# Asking a polymerase surface what it wants from an antibody

The target is DNA polymerase V from Verrucomicrobiota; the sequence shown may be a single domain of it.

Target sequence: MRLTPESLGISNRTACFAVRVRGSSMIGAGILDGDLALLEKKKPREGQIVAALIDGECTLKRLIWDSRLGHVLRSENPDFADLRPVQDLTVQGVLVAIVRKVE

The binder is an antibody Fv, a heavy and a light variable domain.

Starting binder, heavy then light: VH: EVQLQQSGAELVRPGASVKLSCTASGFDITDDYMHWVKQRPEQGLEWIGRIHPKHGNIEYDPSFQGKATITADTSSNTAYLELSSLTSEDTAVYYCTRLDPFYIEPDDYWGQGTSVTVSS VL: DIQMTQSPASLSASVGETVTITCRASGNIYRKLAWYQQKQGKSPQLLVYNADNLADGVPSRFSGSGSGTQYSLKINSLQPEDFGSYYCQHVGFIFRLTFGGGTKLEVK

Residues are numbered sequentially along each chain, so antibody numbers may differ from standard schemes. Every structure and outcome here is computed by a prediction model, and no experiment has confirmed any of them.

## The site and the loops that face it

What does the antibody face? On the target, Lys41, Lys42 and Lys43 form a positively charged stretch, followed by Pro44 and Glu46. Nearby strands offer Leu63, Trp65, His71 and the run from Asp88 to Val91, with Val86 in a loop beside them.

How does the starting binder meet it? Heavy Asp32 and Asp107 form salt bridges with target Lys43, while heavy Lys54 pairs with Glu46. Heavy His55 lies against Glu46 and Trp65, and heavy Tyr33 against His71. Heavy Phe102, Tyr103 and Ile104 cover the strand around Val91. On the light side, Tyr30 rests on Asp88 and Phe93 on Val86.

Could swapping heavy His55 to Arg and light Gly92 to Arg boost the binder's affinity for the target?

No, the pair is predicted to reduce binding by a large margin, so the starting design remains the current lead. His55 hydrogen-bonds to target Glu46 and packs against Glu46 and Trp65, while light Gly92 has no steady contact. The model finds no reliable placement for either arginine. Arginine's positive charge should suit Glu46, so the contacts do not explain the fall.

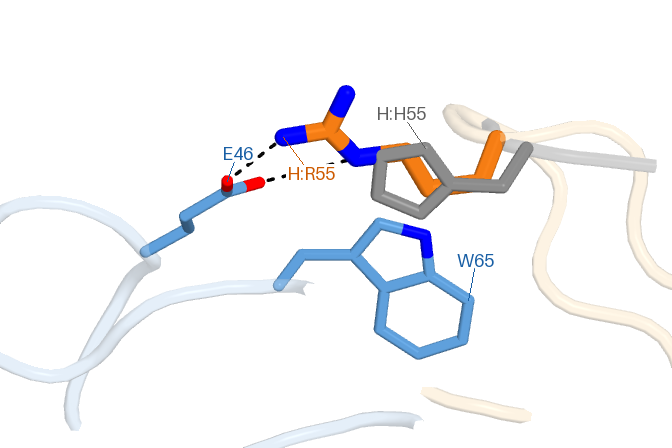
Close-up of the heavy His55 to Arg swap, with the old side chain in gray, the new one in orange and target Glu46 and Trp65 in blue. Each close-up shows one of several predicted models, with close polar atoms joined by dashes; the discussion ignores those that don't recur across predictions.

Is binding to the target enhanced by the mutant with heavy Tyr33 to His and heavy Ile104 to His?

No, it is predicted to be diminished, and the current lead stays. Tyr33 hydrogen-bonds to target His71 and packs on it; Ile104 packs on Thr90 and shares a backbone-to-backbone hydrogen bond with Val91. Neither histidine settles into a pose that can be trusted. Histidine is more polar than isoleucine, which may suit the spot beside Val91 less well, though the two swaps cannot be separated.

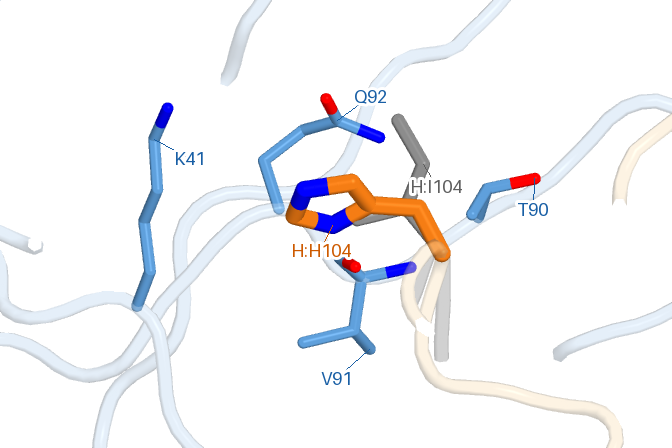
Close-up of the heavy Ile104 to His swap, with target Lys41, Thr90, Val91 and Gln92.

True or false: relative to the current lead, heavy Ile104 to Pro with light Phe93 to Tyr would favor binding to the target?

False; predicted binding is about the same, and the lead is kept. Pro104 merely grazes Val91, without the old backbone hydrogen bond or the packing on Thr90. Light Tyr93 trades Phe93's contact with Val86 for packing on Pro85 and Leu89 and a hydrogen bond to the backbone of His71. Elsewhere, heavy Tyr33 loses its contacts with His71, and heavy Tyr103 its hydrogen bond to the backbone of Lys41. The gains and losses may roughly cancel.

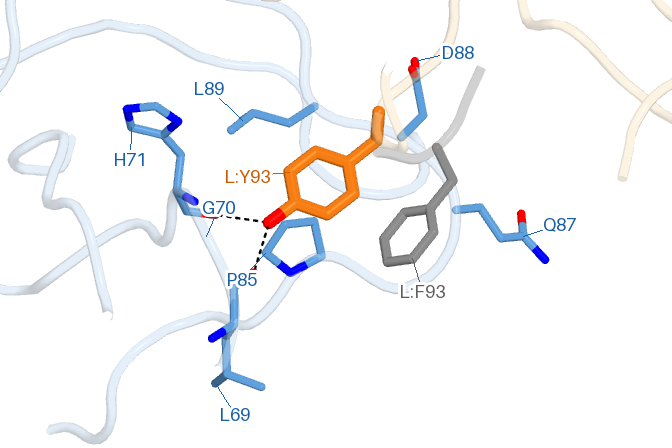
Close-up of the light Phe93 to Tyr swap, with the old binder laid onto the new pose and target Leu69, Gly70, His71, Pro85, Gln87, Asp88 and Leu89 drawn.

True or false: compared with the current lead, heavy Lys54 to Asn, heavy His55 to Glu and light Gly92 to Phe together change binding very little?

False; binding is predicted to deteriorate greatly, and the lead does not change. Lys54 holds target Glu46 in a salt bridge, and His55 hydrogen-bonds to the same residue while also covering Trp65. No new side chain has a dependable position. Charge offers a likely reason: asparagine cannot form the salt bridge, and a glutamate at 55 would bring a second negative charge towards Glu46. What light Phe92 contributes is unknown.

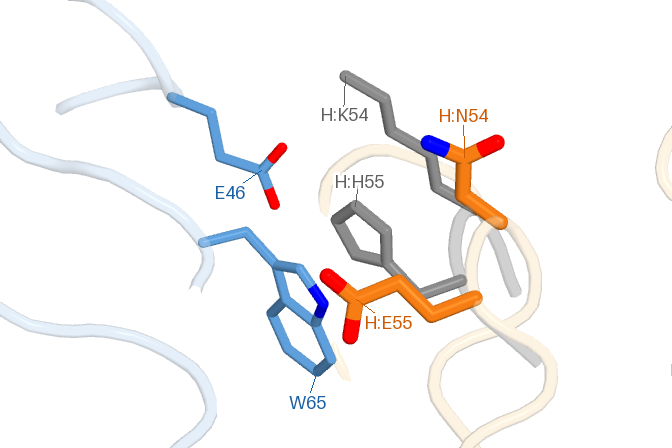
Close-up of the heavy His55 to Glu and Lys54 to Asn swaps, with the mutant laid onto the earlier design's pose near target Glu46 and Trp65.

## Charged partners and the light-chain edge

Could heavy Asp32 to Gly, heavy Asp107 to Ser, light Gly92 to Ser and light Phe93 to Leu boost binding as a set?

No, the set likely reduces binding by a large margin, and the lead stays. Both heavy aspartates form salt bridges with target Lys43, and light Phe93 packs on Val86. The model cannot place the four replacements with confidence. Glycine and serine carry no charge, so losing both negative partners of Lys43 is a plausible cause, but this mutant cannot assign the blame to any one swap.

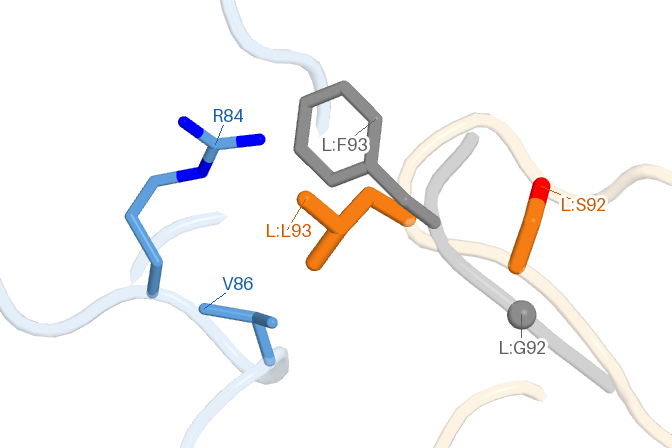
Close-up of the light Phe93 to Leu and Gly92 to Ser swaps, with target Arg84 and Val86.

Is binding enhanced by the mutant with heavy Asp32 to Gln, heavy His52 to Gln and light Lys32 to Glu?

No, binding is predicted to be strongly diminished, so nothing is carried forward. Asp32 again gives up its salt bridge with target Lys43. His52 sits only at the fringe of Glu46 and His71, and light Lys32 only brushes Leu89. None of the new contacts can be read reliably. Glutamine is polar but uncharged, so it cannot replace aspartate's ionic pairing, which may account for part of the loss.

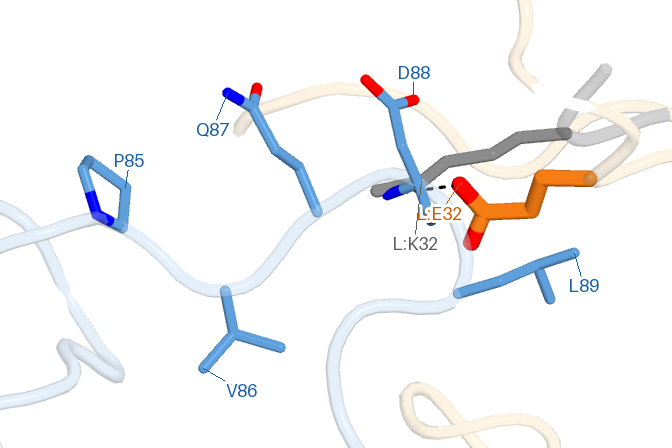
Close-up of the light Lys32 to Glu swap, with target Pro85, Val86, Gln87, Asp88 and Leu89.

True or false: relative to the current lead, heavy Arg98 to Lys, light Lys32 to Trp and light Gly92 to Asn would favor binding?

False; the trio is predicted to disfavor binding, and the lead holds its place. Arg98 lies near target Lys43, positive beside positive, and lysine would keep that charge. Light Lys32 has only a faint contact with Leu89, and light Gly92 has none that lasts. With no trustworthy pose for the new side chains, the contacts do not show which swap does the harm.

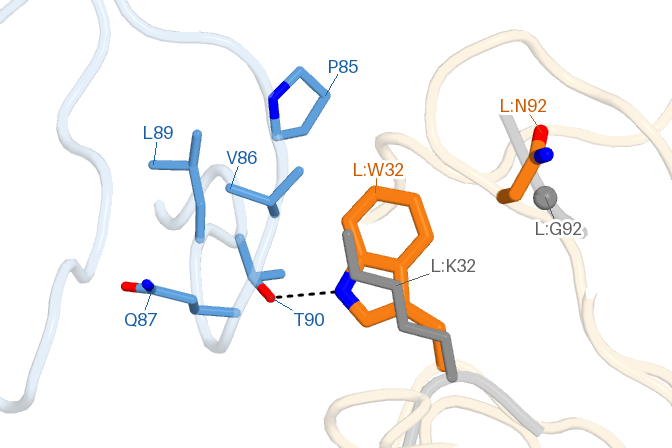
Close-up of the light Lys32 to Trp and Gly92 to Asn swaps, with target Pro85, Val86, Gln87, Leu89 and Thr90.

## The third heavy loop and the third light loop

True or false: compared with the current lead, heavy Tyr103 to Trp with heavy Ile104 to Val changes binding very little?

True, as far as the model can tell, and the lead is retained. Yet the contacts change a good deal. Tyr103 hydrogen-bonds to the backbones of target Lys41 and Lys42 and packs along Lys41 to Pro44 and on Val91; Trp103 keeps no lasting contact. Val104 lies only at the margin of Val91 and Gln92. Heavy His52 gains packing on Trp65, but that alone does not clearly explain why so much is lost at so little cost.

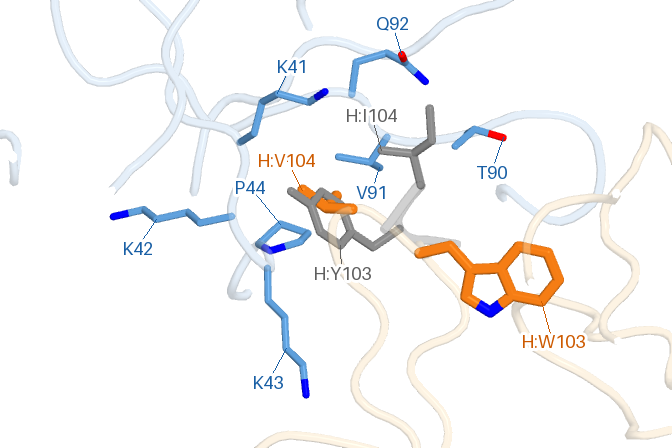
Close-up of the heavy Tyr103 to Trp and Ile104 to Val swaps, with target Lys41, Lys42, Lys43, Pro44, Thr90, Val91 and Gln92.

Could heavy Tyr33 to His, heavy His55 to Trp and heavy Tyr103 to Phe boost binding together?

No, they likely reduce it by a large margin, and the lead remains. The swaps touch three contact points at once: Tyr33 on target His71, His55 on Glu46 and Trp65, and Tyr103 along the lysine stretch. The model gives no firm position for any replacement. Tryptophan is much bulkier than histidine and may fit poorly at 55, but the other two swaps could matter as much.

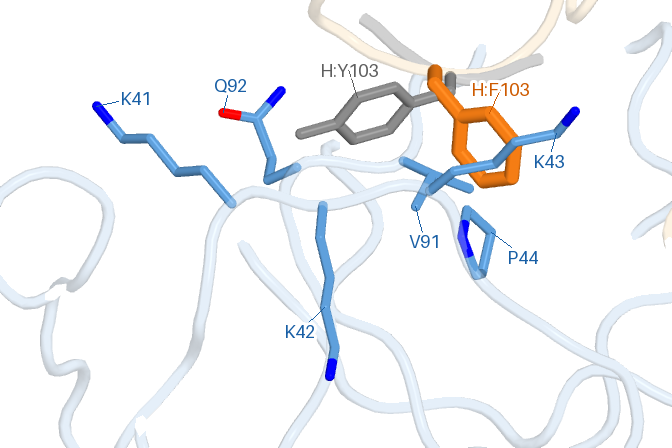
Close-up of the heavy Tyr103 to Phe swap, with the mutant laid onto the earlier design's pose near target Lys41, Lys42, Lys43, Pro44, Val91 and Gln92.

Is binding enhanced by the mutant with light Gly92 to Ser and light Ile94 to Val?

No, it is predicted to be essentially unaltered, and the lead stays. Gly92 has no steady contact and neither does Ser92. Ile94 has a marginal touch on target Val86, which Val94 gives up. Both swaps are small changes in size where little contact exists, which probably explains the flat result. Heavy Tyr33 also loses its hydrogen bond and packing on His71, with no visible penalty.

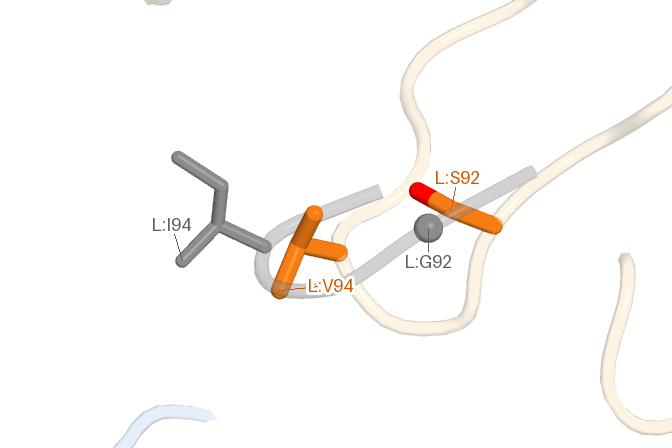
Close-up of the light Ile94 to Val and Gly92 to Ser swaps, where no target residue is close enough to be drawn.

True or false: relative to the current lead, heavy Tyr103 to Leu with light Phe93 to Ser would favor binding?

True; binding is predicted to improve, and this mutant becomes the current lead. The new side chains do little themselves: Leu103 has no steady contact, and Ser93 just reaches target Gln87. Instead the whole pose shifts. Heavy Phe102 and light Phe95 now pack on Val86, and heavy Ile104 moves its packing from Thr90 to Val91, although Phe102 loses its backbone hydrogen bond with Val91. The added nonpolar contact may underlie the gain, which belongs to the pair and not to either swap alone.

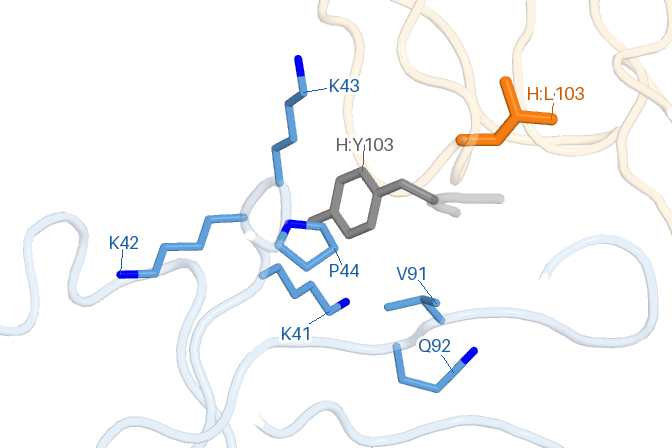
Close-up of the heavy Tyr103 to Leu swap, with target Lys41, Lys42, Lys43, Pro44, Val91 and Gln92.

## The light loops against the strand edge

True or false: compared with the new lead, light Gly92 to Ser with light Ser93 to Tyr changes binding very little?

False; binding is predicted to deteriorate sharply, and neither swap is kept. Gly92 and Ser93 each have a slight contact with target Gln87. Ser92 loses it, while Tyr93 packs on Val86. At the same time, light Phe95 loses its own packing on Val86. The bulky tyrosine may simply take over a place that Phe95 already fills, though this exchange hardly accounts for so large a drop.

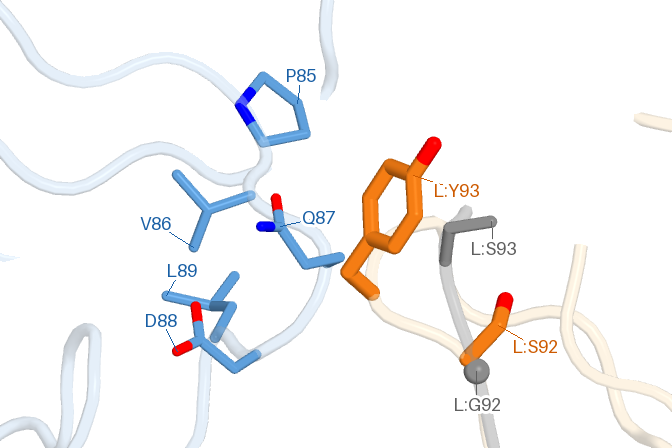
Close-up of the light Ser93 to Tyr and Gly92 to Ser swaps, with the old binder laid onto the new pose and target Pro85, Val86, Gln87, Asp88 and Leu89 drawn.

Could heavy Asp31 to His, light Lys32 to Gln, light Gly92 to Thr and light Phe95 to Tyr boost binding?

No, the four likely reduce it by a large margin, and the lead survives. His31 removes a negative charge close to target Glu46 and skims Arg45. Gln32 keeps Lys32's hydrogen bond to the backbone of Leu89 and adds contact with Thr90, but loses the one to the backbone of Val86 and the packing on Gln87. Thr92 still only grazes Gln87. Tyr95 hydrogen-bonds to His71 but no longer packs on Val86, and heavy Phe102 also leaves Val86. Tyrosine's greater polarity may suit that valine less, but four swaps share the result.

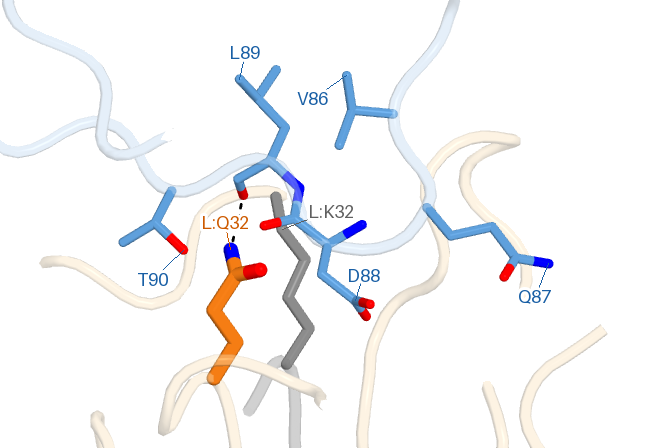
Close-up of the light Lys32 to Gln swap, with target Val86, Gln87, Asp88, Leu89 and Thr90.

Is binding enhanced by the mutant with heavy Asn57 to Arg, light Gly92 to Ser and light Phe95 to Ser?

No, it is predicted to be diminished, and the lead stays. Arg57 packs on target Trp65 just as Asn57 does, and Ser92 keeps the faint touch on Gln87. Ser95, however, loses Phe95's packing on His71 and Val86. Serine is small and polar, so it probably cannot replace that aromatic surface. Light Ile94 gains contacts with Pro85 and Gln87, and heavy Asp32 gains packing on Lys43, while heavy Tyr33 loses its contacts with His71.

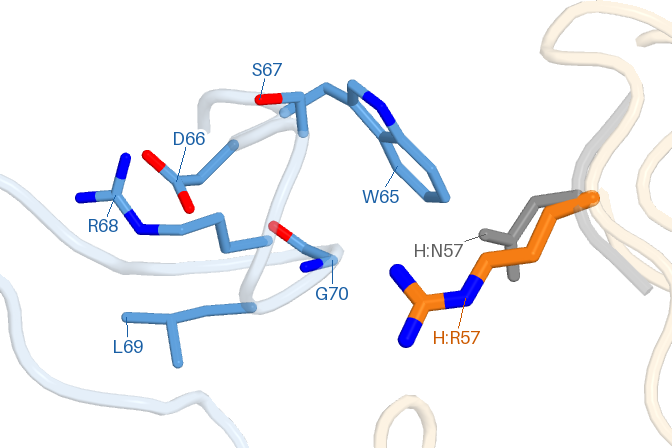
Close-up of the heavy Asn57 to Arg swap, with target Trp65, Asp66, Ser67, Arg68, Leu69 and Gly70.

## Heavy and light loops together

True or false: relative to the current lead, heavy Leu103 to Tyr with heavy Ile104 to Val would favor binding?

False; binding is predicted to be unaffected, and the lead is unchanged. Tyr103, restored in this shifted pose, only skirts target Val91. Val104 keeps Ile104's packing on Lys41, Lys42 and Val91, plausibly because both side chains are nonpolar and similar in size. Heavy Glu105 gains packing on Lys43, while heavy His55 loses its packing on Glu46.

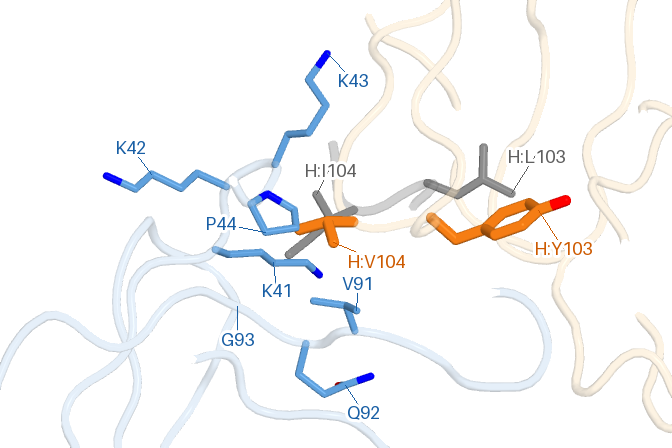
Close-up of the heavy Ile104 to Val and Leu103 to Tyr swaps, with target Lys41, Lys42, Lys43, Pro44, Val91, Gln92 and Gly93.

True or false: compared with the current lead, heavy Tyr33 to Asp, heavy His55 to Ser and light Tyr30 to His change binding very little?

False; binding is predicted to deteriorate greatly, so all three are dropped. In the lead, Tyr33 meets target His71, His55 meets Glu46 and Trp65, and light Tyr30 packs on Asp88. None of the replacements has a believable pose. Serine is much smaller than histidine and probably covers Trp65 poorly, but the mutant cannot isolate that effect.

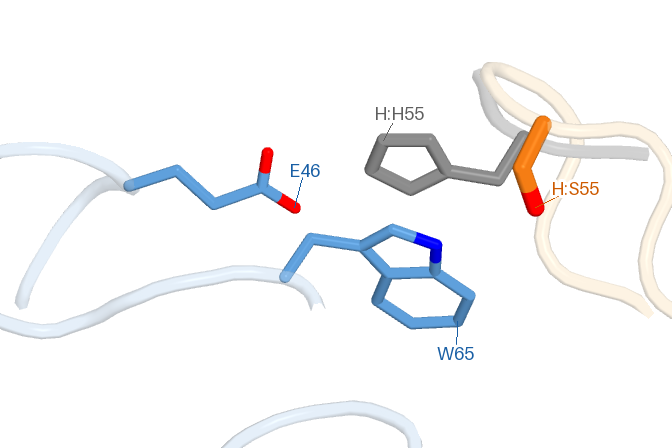
Close-up of the heavy His55 to Ser swap, with the mutant laid onto the earlier design's pose near target Glu46 and Trp65.

Could heavy His52 to Tyr, heavy Phe102 to Leu, heavy Leu103 to Tyr and light Ser93 to Tyr boost binding?

Yes, together they likely boost it, and the mutant becomes the current lead. The pose shifts again. Tyr52 hydrogen-bonds to target Glu46 and packs on Trp65 and His71, where His52 had only marginal contact. Leu102 leaves Pro44, Leu63 and Val86 for His71, Leu89 and Val91, with a backbone-to-backbone hydrogen bond to Val91. Tyr103 hydrogen-bonds to the backbones of Lys41 and Lys42 and packs from Lys42 to Pro44 and on Val91. Light Tyr93 hydrogen-bonds to His71 and packs on it and Leu89. Heavy Asp100 gains a salt bridge with Lys43, and Arg98 no longer crowds that lysine. Heavy Tyr33 loses His71. The three added tyrosines, able both to pack and to hydrogen-bond, may drive the gain, but no single swap can claim it.

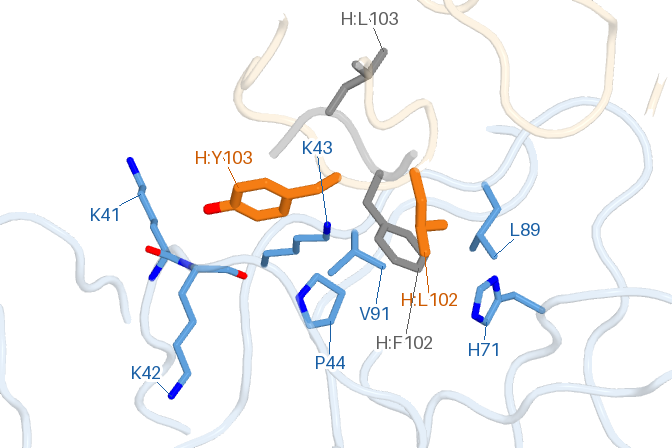
Close-up of the heavy Phe102 to Leu and Leu103 to Tyr swaps, with target Lys41, Lys42, Lys43, Pro44, His71, Leu89 and Val91.

Is binding enhanced by the mutant with heavy Asn57 to Arg, light Gly92 to Ser and light Ile94 to Val?

Yes, it is predicted to be enhanced, and all three swaps are carried forward. Yet the direct contacts barely move. Arg57 packs on target Trp65 as Asn57 does, Val94 keeps Ile94's packing from Pro85 to Asp88, and Ser92 loses a weak touch on Asp88. Light Lys32 now packs on Thr90 but gives up its packing on Asp88 and its hydrogen bond to the backbone of Leu89. These changes do not explain the improvement.

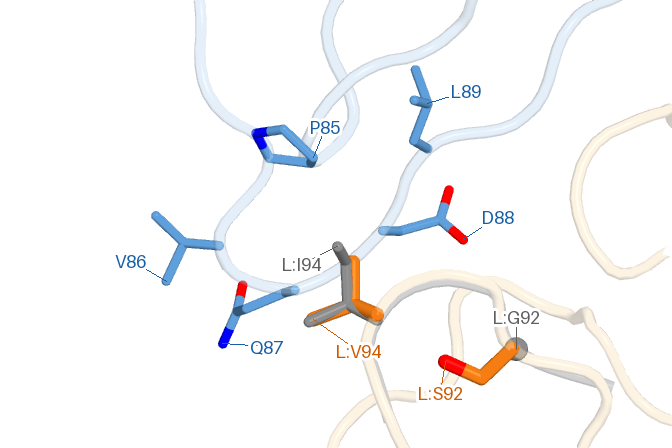
Close-up of the light Ile94 to Val and Gly92 to Ser swaps, with target Pro85, Val86, Gln87, Asp88 and Leu89.

Which design stands at the end? This last mutant is the overall best, and it is predicted to bind far better than the starting design.

Final binder, heavy then light: VH: EVQLQQSGAELVRPGASVKLSCTASGFDITDDYMHWVKQRPEQGLEWIGRIYPKHGRIEYDPSFQGKATITADTSSNTAYLELSSLTSEDTAVYYCTRLDPLYIEPDDYWGQGTSVTVSS VL: DIQMTQSPASLSASVGETVTITCRASGNIYRKLAWYQQKQGKSPQLLVYNADNLADGVPSRFSGSGSGTQYSLKINSLQPEDFGSYYCQHVSYVFRLTFGGGTKLEVK

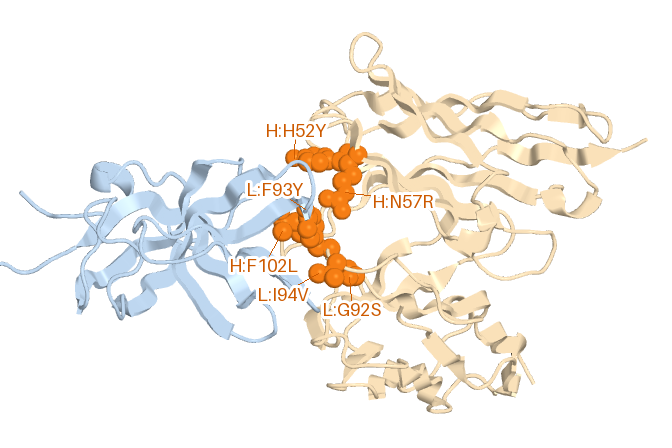
The whole final complex, with the target in pale blue, the binder in pale orange and the side chains that differ from the start as orange spheres.

## What this target wants from a binder

Which positions carry the interface? The predictions favor negative charge opposite target Lys43, supplied by heavy Asp32, Asp100 and Asp107. Both mutants that neutralize Asp32 fall far, one of them losing Asp107 too, though always alongside other swaps. Target Glu46 calls for the reverse: heavy Lys54 pairs with it, and heavy His55 and Tyr52 hydrogen-bond to it while covering Trp65. Every replacement tried at His55 (Arg, Glu, Trp and Ser) comes with a large predicted loss, so keeping it is the safer choice, even though none was tested alone.

What suits the strand around Val91? Nonpolar side chains at heavy 102 and 104. Valine or proline at 104 leaves binding level, whereas the mutant with histidine there falls. Heavy 103 depends on its surroundings: both leucine and tyrosine appear in improved designs.

And the light chain? Lys32 forms a salt bridge with target Asp88 in the final design, and all three mutants that replace it fall. Phe95 is best left aromatic and nonpolar, since the mutants with tyrosine or serine there also fall. Tyrosine at 93 helps only in the right company, as it appears in level, much worse and improved mutants. Valine at 94 is well tolerated.

What is best avoided? Uncharged residues in place of the aspartates facing Lys43, a negative charge at heavy 55 beside Glu46, and polar swaps where the binder meets Val86 or Val91. Heavy Tyr33 remains uncertain: mutants that replace it fall, yet its contacts with His71 disappear in the final lead without apparent harm. Since most swaps came in groups, these are leanings of the predictions, not proven rules.